The target was a DUF1801 domain-containing protein from Undibacterium. Its binding site combined strand residues, adjoining loops and parts of helices, including the C-terminal one. The binder was a nanobody (VHH), numbered here sequentially along its chain.

Target sequence: MENRVEQFLQDLRLTNAVCYELVQALRQQILSASNSTDETVQEEIKYGGILFAVEQAFCGIFAYANHVSLEFGEGAGLPDQFGVLEGKGKFRRHIKLTTLADIKNKHVMHYIKLAYQGL

Starting nanobody: EVQLVESGGGLVQPGGSLRLSCAASRFPIIKALMYWVRQAPGKGLEWVSEIGGKYGVTKYPDSVKGRFTISRDNAKNTLYLQMNSLRPEDTAVYYCAAAARDGYFEDDSNAKTYRGQGTLVTVSS

This is the structural model for those sequences.
Amino acid sequence: MENRVEQFLQDLRLTNAVCYELVQALRQQILSASNSTDETVQEEIKYGGILFAVEQAFCGIFAYANHVSLEFGEGAGLPDQFGVLEGKGKFRRHIKLTTLADIKNKHVMHYIKLAYQGL
Amino acid sequence: EVQLVESGGGLVQPGGSLRLSCAASRFPIIKALMYWVRQAPGKGLEWVSEIGGKYGVTKYPDSVKGRFTISRDNAKNTLYLQMNSLRPEDTAVYYCAAAARDGYFEDDSNAKTYRGQGTLVTVSS
């Protein structure tokens, strides 16, 4: 039985290999957010991307033609120490990634941990 | 029904200070974006501060930054606005407000908003 996340990733690998590698790298960082706890991060395909949740969603990954967006639905409420959160709405913020180096250069794990710990 | 009740307004001289309070009932303020807006006589609403998220991230427009401090007491379910170095142009009705969404990626425009009835602040010599 094929799970919807695996199908999404297989399709992305065939249609956009660069964004596929970014999505997988981000996904592994997000899934590791609960490593020091007894919680398991759940994945769900929604809105054309992958949502990550422990009872409540705390971030999502969306792949576009030339970049990947790491989205924080409550991102306006996260401290933005490094000034990398983008967006102008009341709630949503995102980090735009075009290369694997952006994961470290834009402090992605820092924001993932903040969003997870803010649950 | 959700209620937001402001208090603490009054008459103060330029350079003075006031502290506004907003008691919320029937929803926990930690789950909402809490903010203050004001309406000066004959003008539209102007956003003056907000606080939100578990971390209590605060934001201010340049017109009040450094003079106004928003805070909240989640245990008392109360929002505050400390206003220092008040100027005549700060004269307005001040409203406590809240915005909340049901879904994590719901469109911001679908957020439910709540606003109190306001408290008058007059800054005059």

All structures were computed, and every binding outcome came from a predicted interface score rather than a measurement.

In the starting model, Y104 and F105 of the binder's CDR3 lay against the target strands and nearby loops, while D108 hydrogen-bonded to the backbone of target K90 and F91. L33 in CDR1 touched that same pair, and Y55 in CDR2 reached target L114 and G118. This design was the first baseline.

## Candidate 1

Y104E with T113D was predicted to be strongly deleterious. Y104 had contacted target A57, F58 and F72–E74 and donated or accepted backbone hydrogen bonds, whereas T113 only grazed target K90. The variant could not be placed reliably, so repulsion between the new glutamate and target E74 remained conjecture.

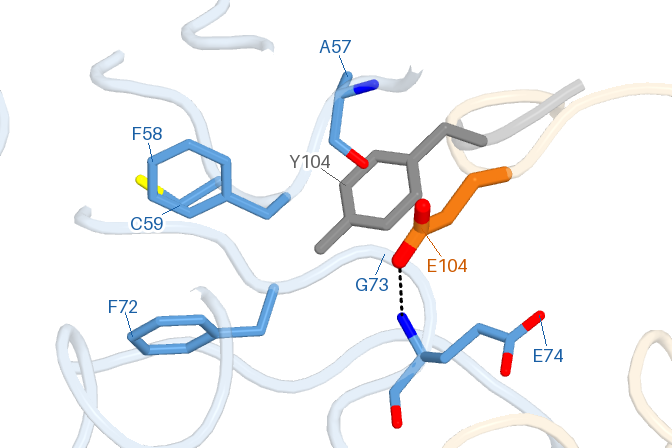
Y104E beside target A57, F58 and F72–E74, with the old side chain gray, the new one orange and target residues blue. The close-ups each come from a single predicted structure, whose polar contacts are dashed; the text follows the consensus of the predictions, so the two can differ.

## Candidate 2

K54P with Y104P outperformed the baseline in silico. P54 still touched target G118, while P104 kept only target A57 and E74 and lost the tyrosine's hydrogen bonds. These contacts did not explain the gain, although proline may have stiffened either loop in a useful shape. Both substitutions were carried forward.

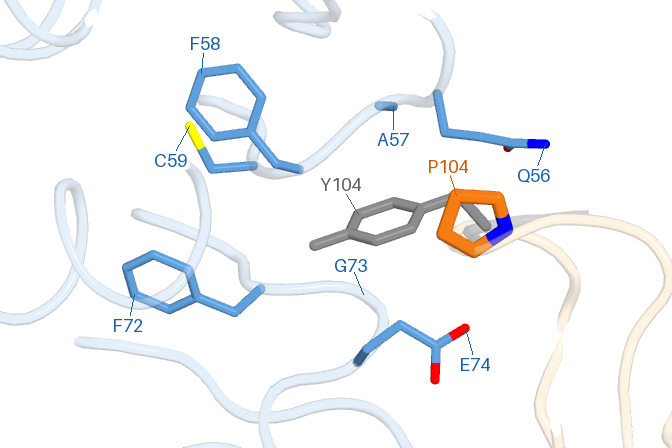
Y104P with target Q56–C59 and F72–E74.

## Candidate 3

R101T with P104F was computed to be highly unfavorable. T101 kept target F91 but lost the hydrogen bond to target G73 and the salt bridge to target E74. F104 contacted target L51, A57 and C59, all of which binder F105 relinquished, suggesting that the two rings competed for one surface.

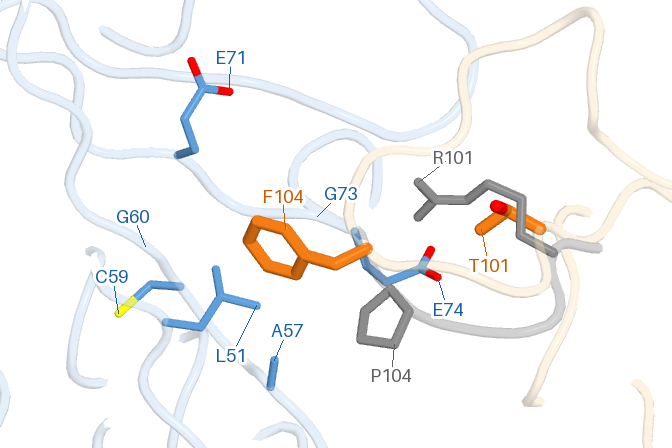
P104F and R101T with target L51, A57, C59, G73 and E74.

## Candidate 4

With P104V and T113D, the nanobody was predicted to bind much more weakly. V104 retained the proline's partners and added target Q56, and D113 formed a salt bridge with target K90. These apparent gains left the result unexplained; losing proline's backbone restraint was one possible cause.

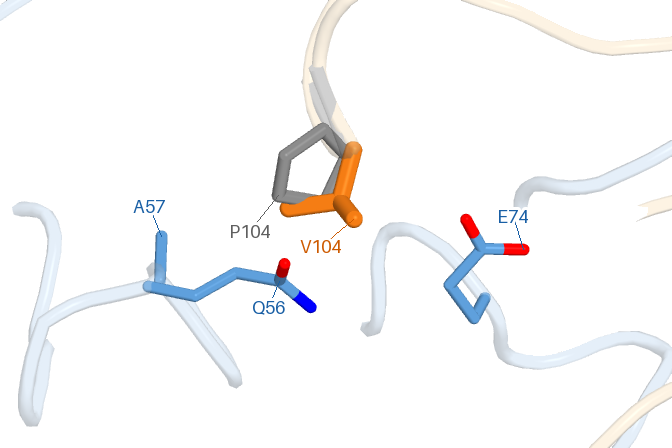
P104V near target Q56, A57 and E74.

## Candidate 5

P54L with K59D was far inferior by the score. P54 had rested on target G118, and K59 had been near the like-charged target R93. Aspartate might have relieved that repulsion, but no dependable complex emerged to show the effect of either change.

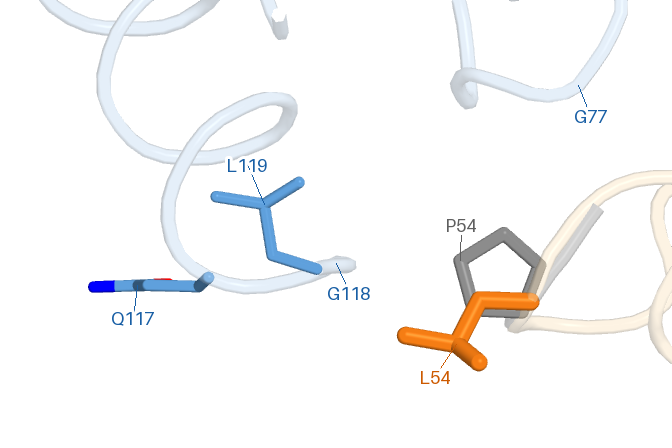
P54L laid onto the baseline pose, near target G77 and Q117–L119.

## Candidate 6

R101K with T113E was predicted to be beneficial. K101 preserved the hydrogen bond to target G73 and the contact with target F91, losing both the salt bridge to target E74 and the proximity to positively charged target R92. E113 brushed target K90, and binder D108 gained a hydrogen bond to the target R92 backbone. Reduced charge repulsion may have contributed, though neither substitution was tested alone. Both entered the baseline.

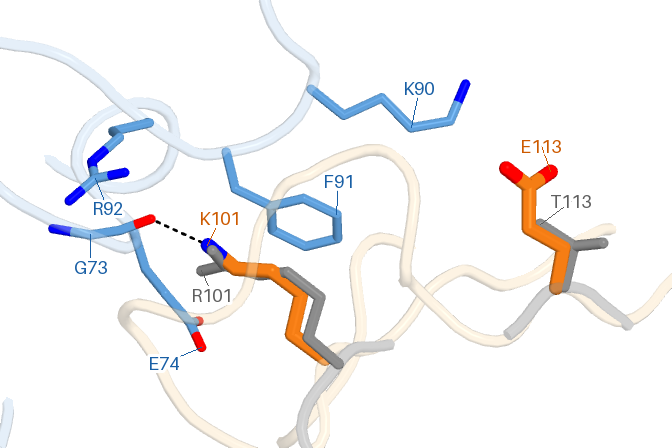
R101K and T113E with target G73, E74 and K90–R92.

## Candidate 7

L33Y with F105I underperformed severely in silico. L33 had lain against target K90 and F91, and F105 had covered a broad patch including target Y47, L51 and F72. No reliable pose was obtained. Isoleucine may have been too small for that patch, or tyrosine too bulky in place of leucine.

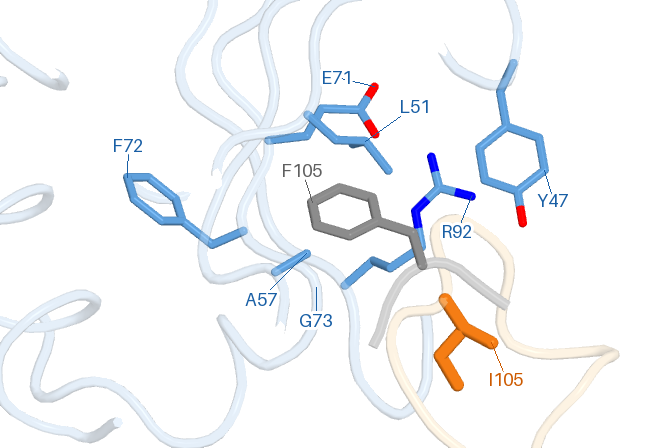
F105I among target Y47, L51, A57, F72 and R92.

## Candidate 8

Y55L with F105V was computed to be very unfavorable. Y55 had packed against target L78, P79, L114 and G118, hydrogen-bonding to the backbone of the last two, which a leucine side chain cannot do. The variant's placement was uncertain, but removing both rings plausibly undermined two separate parts of the interface.

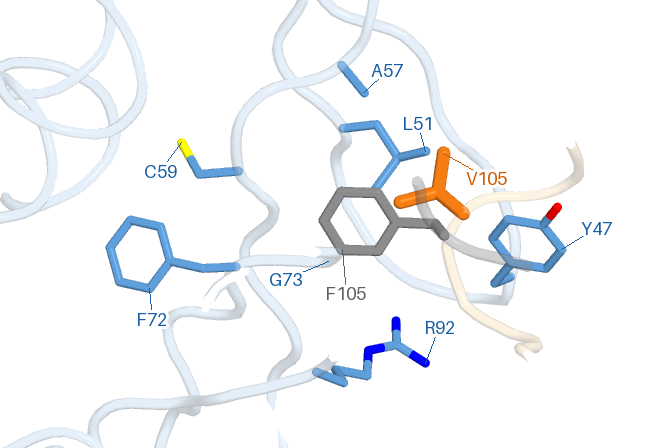
F105V laid onto the baseline pose, among target Y47, L51, C59 and F72.

## Candidate 9

Much weaker binding was predicted for F105V with A111I. V105 retained only target A57 and G73, and binder E106 took over contacts with target Y47 and L51. I111 added target K90 to the alanine's contact with target F91. A charged glutamate was probably a poor replacement for phenylalanine on a largely nonpolar patch.

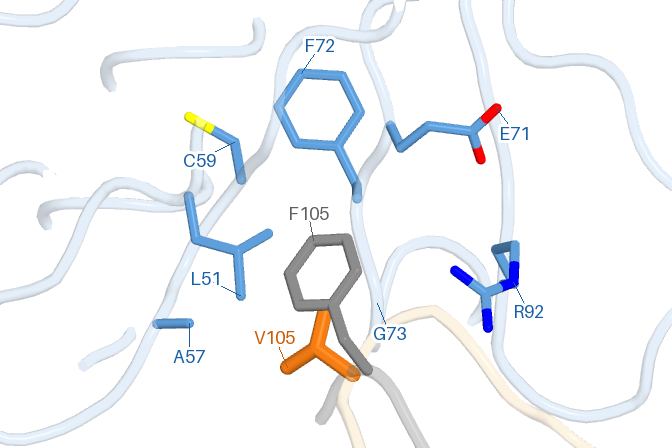
F105V with target L51, A57, C59 and G73.

## Candidate 10

The combination of L33I, V57I, K101M and P104H was far inferior by the score. V57 had contacted target G77–P79, L33 target K90 and F91, and P104 target Q56 and A57. Methionine lacks the amine with which K101 could bond to target G73, but without a trustworthy pose no single cause could be assigned.

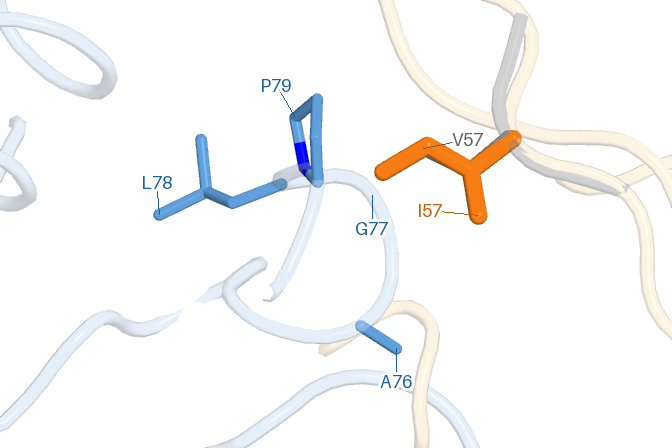
V57I laid onto the baseline pose, beside target A76–P79.

## Candidate 11

G52L, P54Y, Y55V and D108W together were predicted to be strongly deleterious. They reshaped CDR2 near target G77 and G118 and removed the side chains that had hydrogen-bonded to target L114, G118 and K90–R92. The complex was not confidently modelled; loss of those polar anchors was a plausible reason.

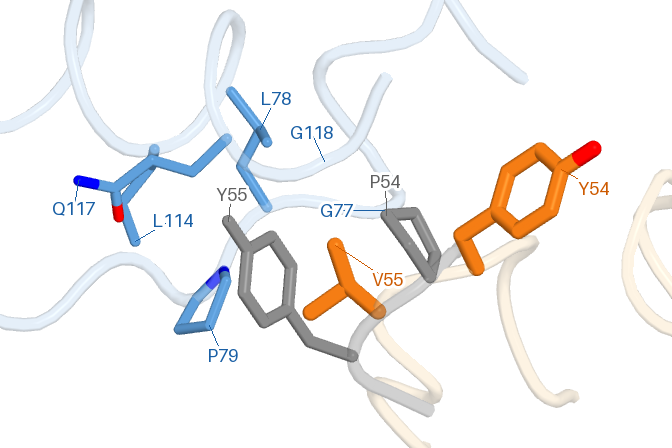
Y55V and P54Y laid onto the baseline pose, near target P79, L114 and G118.

## Candidate 12

The variant bearing P54I, F105N, D108Y and A111L greatly underperformed in silico. Small, polar asparagine replaced the ring on the target strands, and bulkier residues replaced D108 and A111 beside target F91. Lost packing and crowding were both possible, but no reliable structure distinguished them.

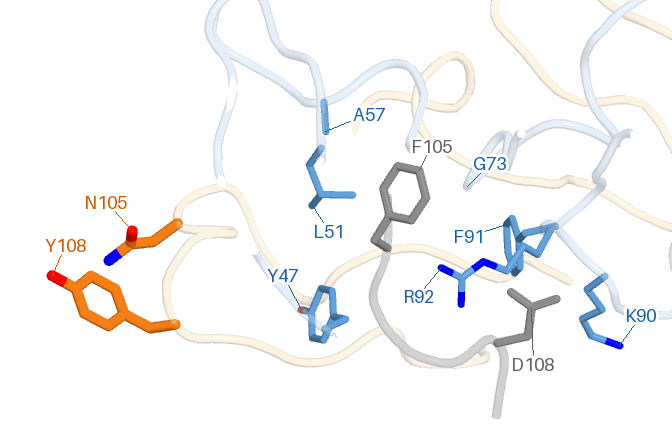
D108Y and F105N laid onto the baseline pose, with target Y47, L51 and K90–R92.

## Candidate 13

P54S with D108L was predicted to bind far more weakly. The D108 carboxylate had been well suited to accepting hydrogen bonds from the backbone of target K90–R92, whereas leucine is nonpolar. Serine may also have loosened CDR2 near target G118, although the variant's position could not be established.

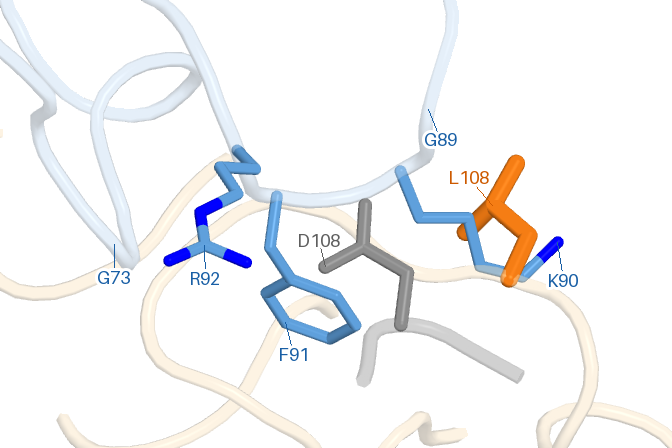
D108L laid onto the baseline pose, beside target G73 and G89–R92.

## Candidate 14

Y35D, A99Y, P104K and D108M were jointly computed to be highly unfavorable. Binder D35 and E50 gained salt bridges to target K90, and Y99 kept the alanine's partners. However, K104 made no stable contact, and M108 touched target G73 and R92 without the aspartate's hydrogen bonds. The new charge pairs apparently did not compensate.

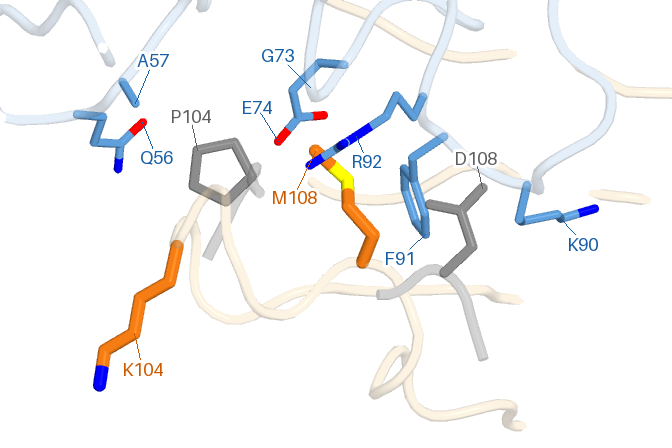
D108M and P104K with target Q56, A57, G73 and K90–R92.

## Candidate 15

With I30G, G52I, A99S and G103S, the nanobody was predicted to bind more tightly. Where G52 had only skimmed target G77, I52 packed against target A76, G77 and F91. G30 and S103 made no persistent contacts, S99 eased away from target K90 and F91, and binder K31 gained a hydrogen bond to the target L119 backbone. Filling space with isoleucine was a plausible contributor, though not isolated. All four substitutions were retained.

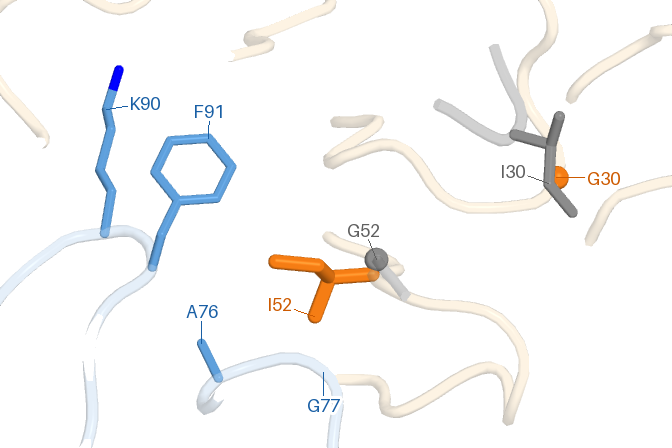
G52I and I30G with target A76, G77, K90 and F91.

## Candidate 16

Y35R with Y55R was markedly inferior by the score. Y35 had lightly touched target K90, and R35 brought a like charge near it. R55 kept target P79 and L114 but lost its packing and hydrogen bond with target G118, and binder K31 lost its bond to target L119. Both repulsion and a poorer fit at the helix end may have contributed.

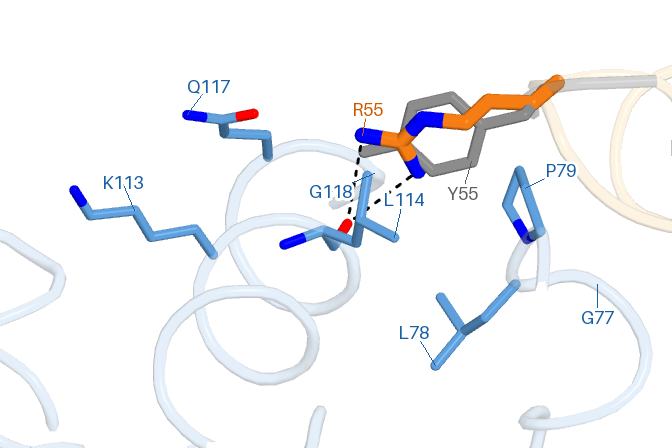
Y55R near target P79, L114, Q117 and G118.

## Final design and interface requirements

Candidate 15 was the best design, far superior to the start by the score and with a confidently predicted interface. It carried I30G, G52I, K54P, A99S, R101K, G103S, Y104P and T113E.

Final sequence: EVQLVESGGGLVQPGGSLRLSCAASRFPIGKALMYWVRQAPGKGLEWVSEIIGPYGVTKYPDSVKGRFTISRDNAKNTLYLQMNSLRPEDTAVYYCAASAKDSPFEDDSNAKEYRGQGTLVTVSS

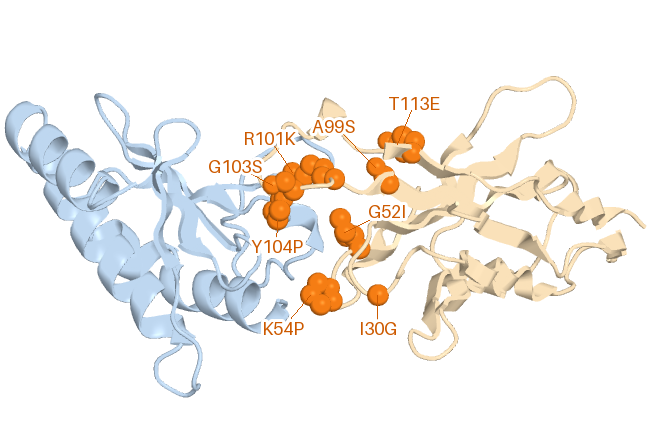
The final complex, with the target pale blue, the binder pale orange and side chains differing from the start as orange spheres.

Because substitutions were always combined, individual preferences were inferred. The predictions favored three binder anchors: an aromatic F105 on the patch around target Y47, L51 and F72; a compact hydrogen-bond acceptor, D108, against the target K90–R92 backbone; and Y55, providing both packing and hydrogen bonds at target L114 and G118.

Around these, they favored prolines at binder positions 54 and 104, aliphatic L33, I52 and V57, a K101 donor for target G73, and E113, which formed a salt bridge with target K90 in the final model. They disfavored designs that replaced an anchor, set a competing phenylalanine beside binder F105 or added positive charge near target K90. New salt bridges did not by themselves ensure a better prediction.